The target was an ANTAR domain-containing protein from Streptomyces.

Target sequence: MRQAVDSHARIDQALGILIATHRMTPAAGFEVMREVSQRTNIKLHTVAETVIGWALGQSLPESVGQELEAAVQRRSREQDSPDVETG

Starting antibody Fv, with heavy and light chains each numbered sequentially: VH: QVQLQQSGPRLVRPSQTLSLTCAISGDSVDDTYVFWSWIRQSPSRGLEWLGRTIKIGSWSNYYAVSVKSRITVNPDTSRNQFTLQLNSVTPEDTALYYCARAVFSIDDSEYFEYWGQGTLVTVSS VL: QSALTQPASVSGSPGQSITISCTGTSSDIGGYNWVSWYQQHPDKAPKVLLYDVSSRPSGVSSRFSGSKSGNTASLTISGLQAEDQADYHCSSYASDGTLVFGGGTKLTVL

The predicted pose of the binder on its target:
């Protein structure tokens, strides 16, 4: 229980960074990080720590950065659907 | 220990909605980062992933393309269960339906460690 | 039609090793390291044997091993035993964010 909670805390922190930098919902950000993890073969926890380090001024490894940008772009295209109508 | 107990009708007529329930014990449906999933099995198609819901801040649903226009998977936190609704069924939806819990790991793996007992649903007039 | 291709059946004798193949495309098995294998005995739900191509959950015998080359994943069962007689299913992550399964392989132990 305690280890699972601590592991999710890093993922939650990384999701917060993606919300701030890319205006993604937490669910969309999670899917972006899963895709990055799968395509780079880097564990999700490590992807999350890498994103946190990047927000703190560390460099983003090239492979993670490239896959992150690609995954964000795919999600941004999916958000080009028609706007919610209000009147 | 986590257990998944299924319930629902075994016979559904064509064009009706198939509704199944998966009750959870030993865990909470409201846990974050858990995939609550539905998978069905038929002799002609084998195992077929249908979709899932997961809580990450809010609930996020994702469905197989083949059923995405007809399927809904909903959590019910008050009853600690999740449901499948499949609209406009045809005889091709006849299958053994399973609910399953994907074990979330820090490796971002999605594999199903816990399964319900299965519900054989026949779609016939 | 299943998205992943498995042989319909394989057989082996006690003590032998057998391999079950699971072939997809670059959009699933070839593109991702998220391949799982499930064992299913008659009238029972599937039970996971391997995930992430070759990882075993706690409690799964080391006689089960997995590998992947190109678009084909393989499950190897060494030291074949009578209780290994079952159906075996593979699954993979697909590029559209869904999961796909193979058609299943019936293993007969003679």
């Amino acid at each position: 229980m305690r280890q699972a909670v601590d592991s999710h805390a890093r993922i939650d922190q990384a999701l917060g960074i993606l919300i701030a930098t890319h205006r993604m919902t937490p669910a969309a950000g999670f899917e972006v990080m899963r895709e990055v993890s799968q395509r780079t073969n880097i564990k999700l926890h490590t992807v999350a720590e890498t994103v946190i380090g990047w927000a703190l001024g560390q460099s983003l490894p090239e492979s993670v950065g490239q896959e992150l940008e690609a995954a964000v772009q795919r999600r941004s295209r999916e958000q080009d659907s028609p706007d919610v109508e209000t009147g | 220990q986590v257990q998944l107990q299924q319930s629902g009708p075994r016979l559904v007529r064509p064009s009706q909605t198939l509704s199944l329930t998966c009750a959870i014990s030993g865990d909470s449906v409201d846990d974050t980062y858990v995939f609550w999933s539905w998978i069905r099995q038929s002799p002609s198609r084998g195992l077929e992933w249908l979709g899932r819901t997961i809580k990450i801040g809010s609930w996020s649903n994702y469905y197989a393309v083949s059923v995405k226009s007809r399927i809904t998977v909903n959590p019910d936190t008050s009853r600690n269960q999740f449901t499948l609704q499949l609209n406009s069924v045809t005889p091709e939806d006849t299958a053994l339906y399973y609910c399953a819990r994907a074990v979330f790991s820090i490796d971002d793996s999605e594999y199903f460690e816990y399964w319900g007992q299965g519900t054989l649903v026949t779609v016939s007039s | 039609q299943s998205a992943l291709t498995q042989p319909a059946s394989v057989s082996g004798s006690p003590g032998q090793s057998i391999t079950i193949s699971c072939t997809g495309t670059s959009s699933d098995i070839g593109g991702y390291n998220w391949v799982s294998w499930y064992q299913q005995h008659p009238d029972k739900a599937p039970k996971v044997l391997l995930y992430d191509v070759s990882s075993r959950p706690s409690g799964v015998s080391s006689r089960f091993s997995g590998s992947k080359s190109g678009n084909t994943a393989s499950l190897t069962i060494s030291g074949l035993q009578a209780e290994d007689q079952a159906d075996y299913h593979c699954s993979s992550y697909a590029s559209d964010g869904t999961l796909v399964f193979g058609g299943g392989t019936k293993l007969t132990v003679l």

All structures and binding outcomes described here were predicted by computation, and none was measured.

The first round tried heavy Asp108Leu, in CDR-H3, where the aspartate rested against target Leu44. Predicted binding was much weaker, and the variant could not be placed reliably. Despite that hydrophobic neighbour, the position probably needed the aspartate's charge or compact polar shape.

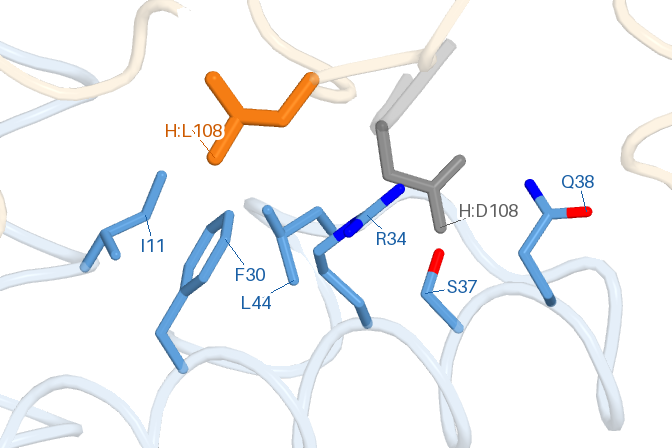
Heavy Asp108Leu is shown near target Ser37, Gln38 and Leu44, with the old side chain gray, the new one orange and target residues blue. Each close-up shows one of several predicted models, with close polar atoms joined by dashes; the text goes by what most predictions agree on, which may be fewer bonds.

Round two combined heavy Tyr33Thr, Phe104Leu and Asp108Ser. The tyrosine lay against target His8, Ile11, Asp12 and Phe30 and hydrogen-bonded to Asp12; the phenylalanine touched target Ile11 and Phe30 and shared Leu44 with the aspartate. The modelled interface deteriorated severely, leaving no dependable pose. Removing aromatic rings from a hydrophobic patch was a plausible cause, though the replacements could not be separated.

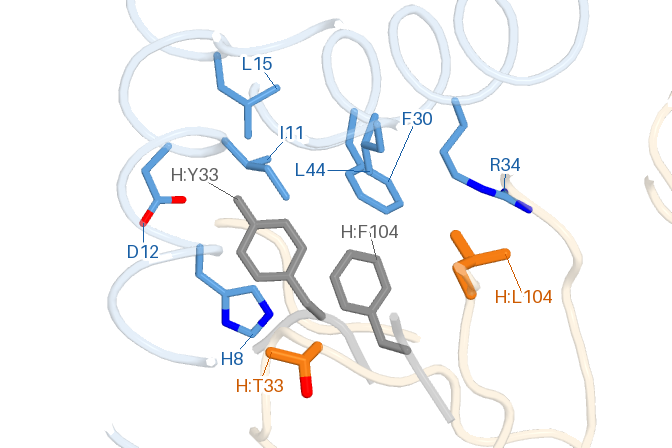
Heavy Phe104Leu and Tyr33Thr are laid onto the incumbent's pose beside target Ile11, Asp12 and Phe30.

Next came heavy Tyr33Phe and Asp108Ala, at two of those same contacts, with light Tyr32Ile, whose original ring met target Gln38. Predicted affinity fell steeply, and no clear binding mode emerged. Phenylalanine lacked the hydroxyl for bonding to target Asp12, but either accompanying replacement could have mattered as much.

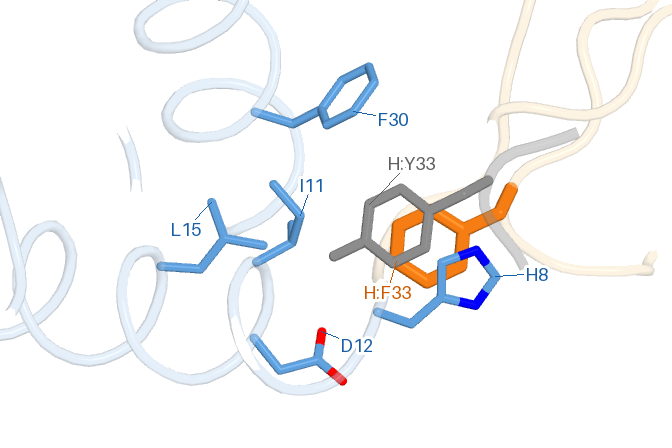
Heavy Tyr33Phe appears with target His8, Ile11, Asp12 and Phe30.

Round four made light Ser95Thr, at a CDR-L3 serine with no persistent target contact. Predicted binding was essentially unchanged, and the starting design remained the incumbent. The threonine found no steady partner either, so its extra methyl presumably had little to do.

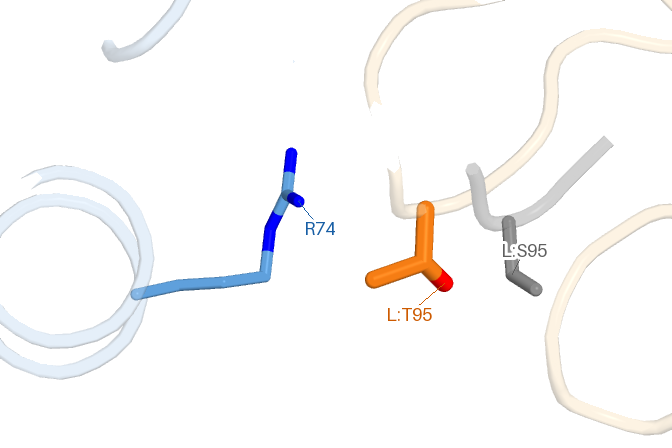
Light Ser95Thr is drawn with target Arg74.

Round five put heavy Tyr33Ser and light Tyr32Asn, at the tyrosines facing target Asp12 and Gln38 respectively, together with heavy Arg52Tyr. That arginine formed a salt bridge with target Glu31 but also lay near the like-charged target Arg34. The set was predicted to destabilize the complex greatly and gave no trustworthy pose. Any relief of repulsion was apparently outweighed by lost rings or the lost salt bridge.

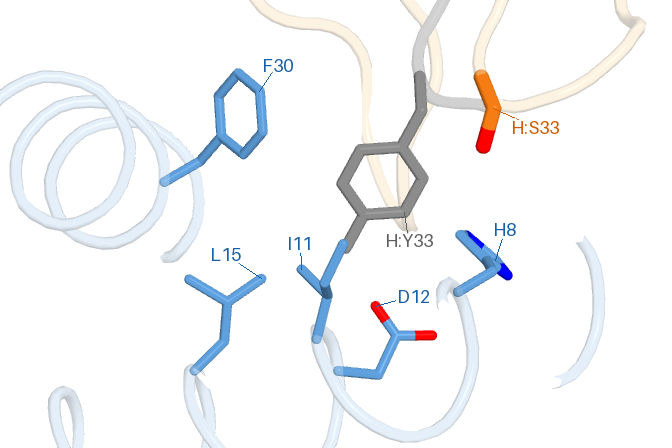
Heavy Tyr33Ser is shown among target His8, Ile11, Asp12 and Phe30.

Round six joined heavy Phe104Tyr and Glu110Tyr to light Ser95Thr. The phenylalanine touched target Ile11, Phe30 and Leu44, the glutamate paired with target Arg34, and the serine had no regular partner. Predicted affinity rose, and this became the incumbent.

The antibody shifted, with heavy Tyr104 against target Phe30, heavy Tyr110 grazing target Arg34, and light Thr95 brushing target Glu35, Arg39, Arg74 and Arg75. Light Tyr93 gained packing against target Glu35 and hydrogen bonds to it and to target Arg75. The benefit may have come from this repositioning, since the new side chains themselves touched little.

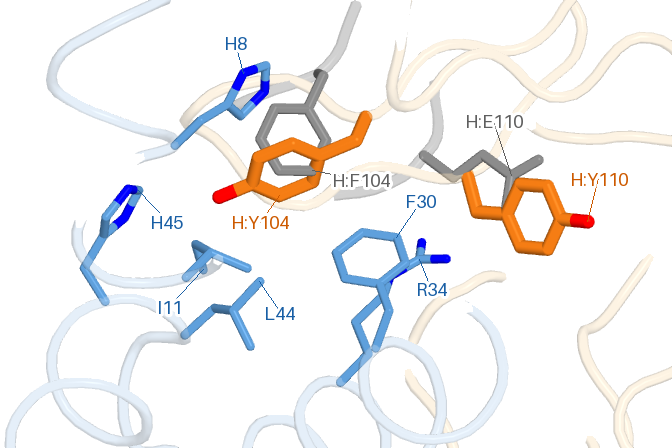
Heavy Phe104Tyr and Glu110Tyr appear with target Ile11, Phe30, Arg34 and Leu44.

On that background, round seven tried heavy Tyr104Phe and Tyr110Trp, at the contacts with target Phe30 and Arg34, plus light Asn33Ser, where a backbone hydrogen bond reached target Gln38. Predicted binding was far weaker, with no settled pose. The shifted arrangement may have needed the hydroxyl of heavy Tyr104 or lacked room for tryptophan, though the serine could also have been responsible.

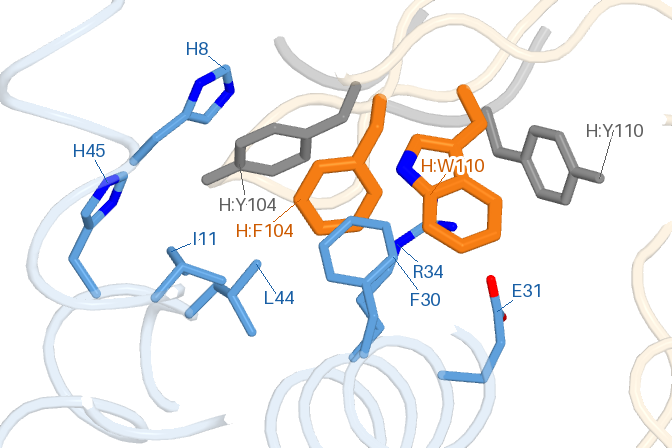
Heavy Tyr104Phe and Tyr110Trp are overlaid on the incumbent's pose near target Phe30, Glu31 and Arg34.

Round eight introduced heavy Gly57Ile and Ser105Pro, neither site in steady contact, and light Trp34Tyr, where the indole lay against target Arg34 and Gln38. The modelled interface improved, and all three were carried forward.

The pose moved again. Heavy Ile57 reached target Pro26, heavy Pro105 met target Phe30, heavy Ile106 gained target Ile11, and light Tyr34 kept the indole's partners. Light Tyr93 left target Glu35 for Arg34, while light Tyr32 lost a hydrogen bond to target Arg39. Broader hydrophobic packing probably outweighed the polar losses, although no single replacement could be credited.

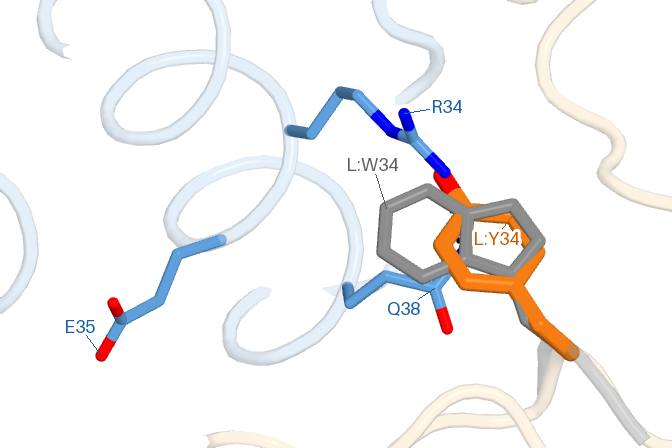
Light Trp34Tyr is shown beside target Arg34, Glu35 and Gln38.

In round nine, light Gly31Tyr put a ring on a CDR-L1 residue that had no lasting target contact. Predicted affinity fell sharply. The tyrosine did pack and hydrogen-bond with target Glu35 and Arg39, and other contacts formed too. However, heavy Pro105 and Ile106 came off target Phe30, and heavy Asp108 lost a hydrogen bond to the backbone of target Leu44. The gains seemed to have cost more valuable CDR-H3 packing.

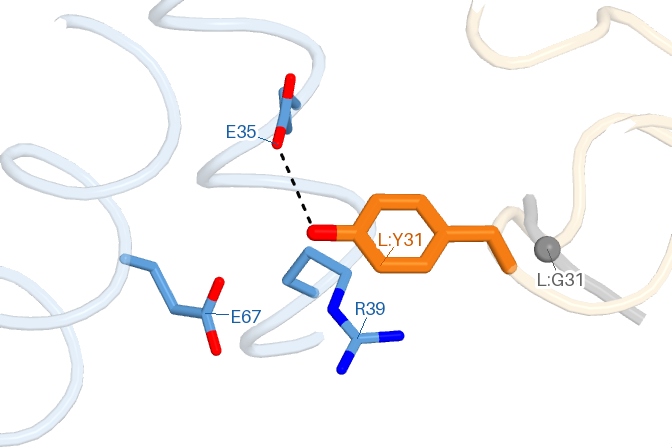
Light Gly31Tyr is drawn with target Glu35, Arg39 and Glu67.

Round ten made light Pro57Ala, Thr95Ser and Gly97Lys; of the old residues, only the threonine touched the target, faintly, at Arg39. Predicted binding was weaker. The lysine lay against target Glu31 and formed a salt bridge with target Asp83, the serine grazed target Arg39 and Glu78, and the alanine stayed out of contact. Light Tyr93 lost its packing against target Arg34, which perhaps counted for more than the added charge pair.

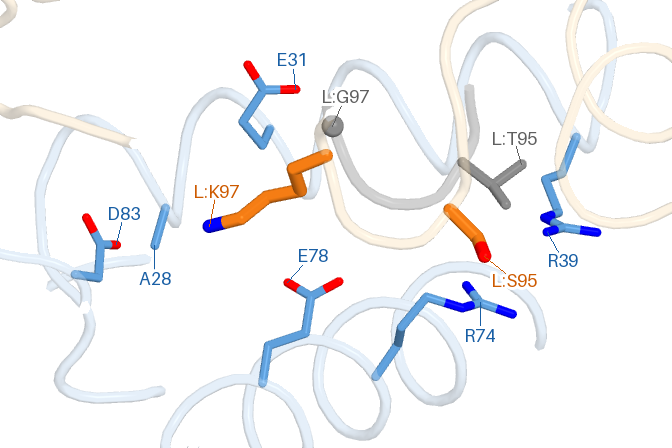
Light Gly97Lys and Thr95Ser appear with target Glu31, Arg39, Glu78 and Asp83.

Heavy Ile54Leu, in round eleven, altered a CDR-H2 residue with no stable hold on the target. The modelled interface deteriorated. Leucine made no steady contact either, but heavy Ile106 lost target Ile11 and Phe30. Gains elsewhere, including heavy Phe35 against target Phe30, apparently did not compensate for this indirect disturbance.

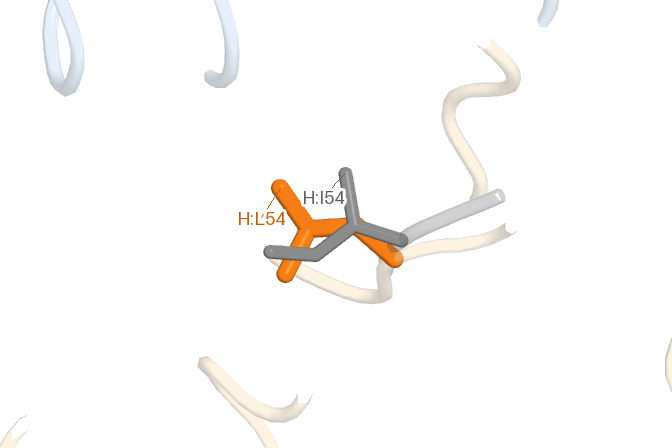
Heavy Ile54Leu is shown with no target residue close enough to draw.

Round twelve combined heavy Tyr33Phe and Ser60His with light Tyr32Leu. The heavy tyrosine still bonded to target Asp12 amid His8, Ile11 and Phe30, the serine skimmed target Ala27, Val84 and Glu85, and the light tyrosine covered target Glu35 and Gln38. Predicted affinity dropped a long way, and the placement became uncertain. Both tyrosine sites had polar partners, which purely hydrophobic side chains probably served poorly.

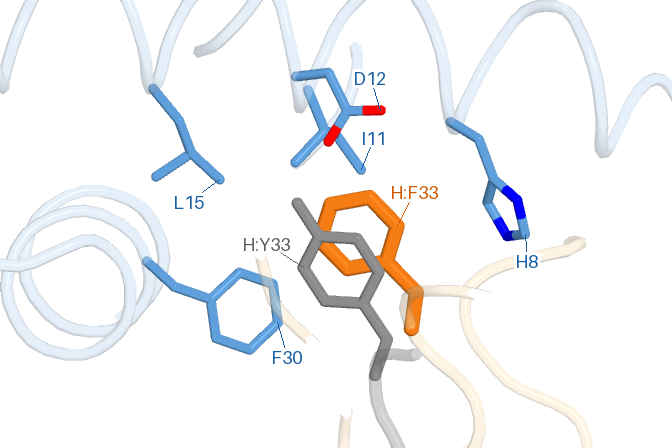
Heavy Tyr33Phe is seen beside target His8, Ile11, Asp12 and Phe30.

Round thirteen tested heavy Lys55Tyr, at another CDR-H2 position lacking a steady target contact. It was predicted to stabilize the complex and became the incumbent. The tyrosine also stayed clear of the target, and heavy Asp108 lost its bond to the backbone of target Leu44, so the contacts did not explain the gain.

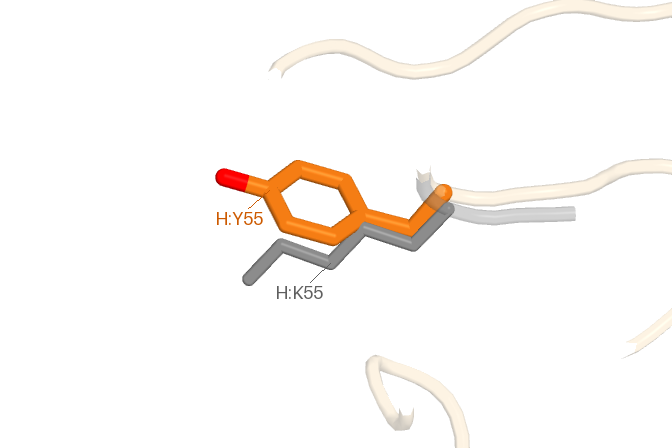
Heavy Lys55Tyr appears with no target residue near enough to include.

Round fourteen brought heavy Phe35Asn with light Tyr32Asn and Tyr34Thr. The phenylalanine brushed target Glu31 and Arg34, while the tyrosines together covered target Arg34, Glu35 and Gln38. Predicted binding was much weaker. In a shifted pose, light Asn32 touched target Gln38, light Thr34 hydrogen-bonded to it, and heavy Asn35 had no steady partner. Despite new contacts elsewhere, heavy Pro105 and Ile106 lost target Phe30, suggesting that the rings had helped to orient the antibody.

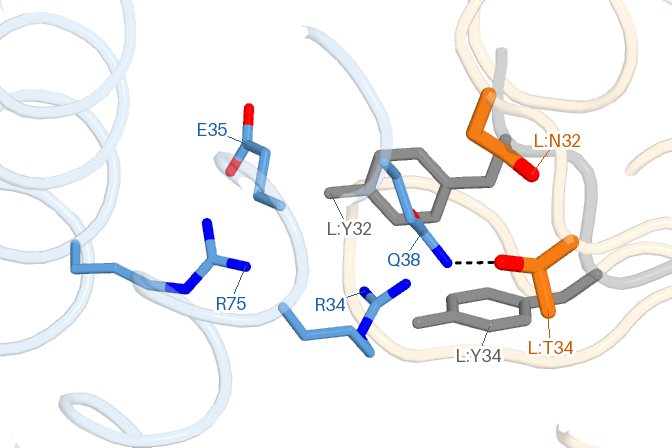
Light Tyr32Asn and Tyr34Thr are drawn with target Arg34, Glu35 and Gln38.

Heavy Ile56Thr and Ser58Arg came with light Ile29Val in round fifteen. The heavy isoleucine sat against target Pro26 and Phe30, the serine just reached that proline, and the light isoleucine had no regular contact. The modelled interface deteriorated badly, with no credible pose. A smaller, polar threonine plausibly suited that hydrophobic surface poorly, though its effect was not isolated.

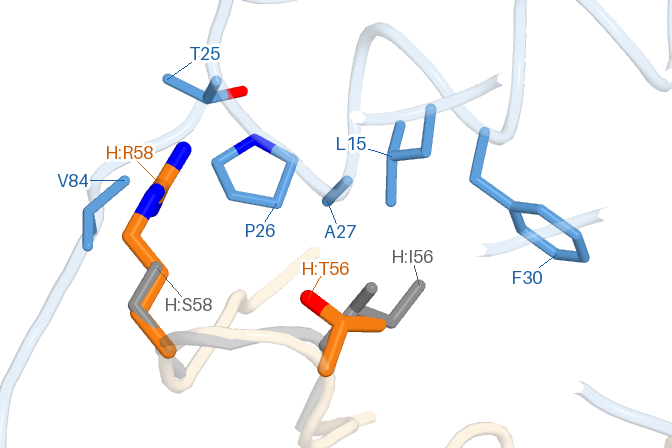
Heavy Ile56Thr and Ser58Arg are laid onto the incumbent's pose near target Pro26, Ala27 and Phe30.

Round sixteen changed the same contact with target Pro26 and Phe30 through heavy Ile56Tyr alone. Predicted affinity fell heavily, and no reliable arrangement was found. The site seemed to favor a compact aliphatic side chain over a long ring with a polar tip.

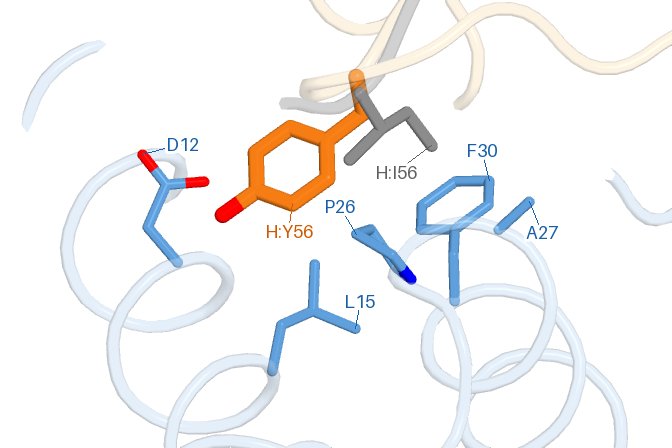
Heavy Ile56Tyr is shown with target Leu15, Pro26 and Phe30.

Round seventeen made heavy Ile106Asn, Asp108Tyr and Tyr110Leu. The isoleucine nestled against target His8, Ile11 and Phe30, the aspartate hydrogen-bonded to target Ser37 and touched Leu44, and the tyrosine grazed target Arg34. Together they were predicted to destabilize the complex severely, leaving its geometry unresolved. An amide on the hydrophobic patch and a bulky ring in the aspartate's place were both likely liabilities.

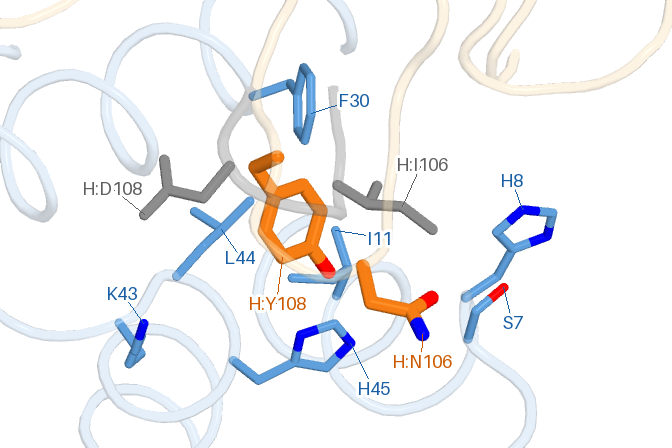
Heavy Asp108Tyr and Ile106Asn are overlaid on the incumbent's pose beside target His8, Ile11, Phe30 and Leu44.

The best design overall was the incumbent from round thirteen, with a confidently modelled interface and far stronger predicted binding than the start. It carried heavy Lys55Tyr, Gly57Ile, Phe104Tyr, Ser105Pro and Glu110Tyr, and light Trp34Tyr and Ser95Thr.

Final sequence: VH: QVQLQQSGPRLVRPSQTLSLTCAISGDSVDDTYVFWSWIRQSPSRGLEWLGRTIYIISWSNYYAVSVKSRITVNPDTSRNQFTLQLNSVTPEDTALYYCARAVYPIDDSYYFEYWGQGTLVTVSS VL: QSALTQPASVSGSPGQSITISCTGTSSDIGGYNYVSWYQQHPDKAPKVLLYDVSSRPSGVSSRFSGSKSGNTASLTISGLQAEDQADYHCSSYATDGTLVFGGGTKLTVL

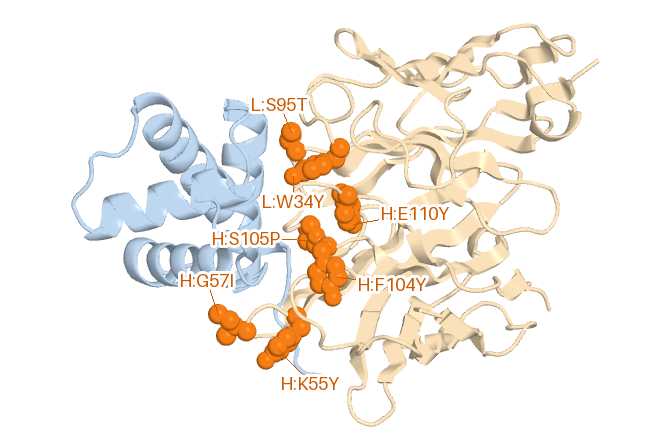
The whole final complex is shown with the target pale blue, the binder pale orange and side chains that differ from the start as orange spheres.

The predictions favored compact hydrophobic side chains around target Ile11, Pro26 and Phe30, supplied by heavy Ile56, Ile57, Pro105 and Ile106. Beside them they favored residues that both packed and hydrogen-bonded: heavy Tyr33 toward target Asp12, and heavy Asp108 toward target Ser37 and Leu44. Every variant replacing either fared far worse, although only the aspartate was tested alone. The polar stretch of target Glu31, Arg34, Glu35 and Gln38 suited light Tyr32, Tyr34 and Tyr93, supported by a backbone hydrogen bond at light Asn33, while heavy framework Tyr62 rested on target Pro82.

The predictions disfavored combinations that shrank the contacting aromatic residues or put polar groups on the hydrophobic patch, as well as tyrosine at heavy position 56. Extra hydrogen bonds and salt bridges did not ensure stronger predicted binding, and every variant seen to pull heavy Ile106 off target Phe30 lost ground.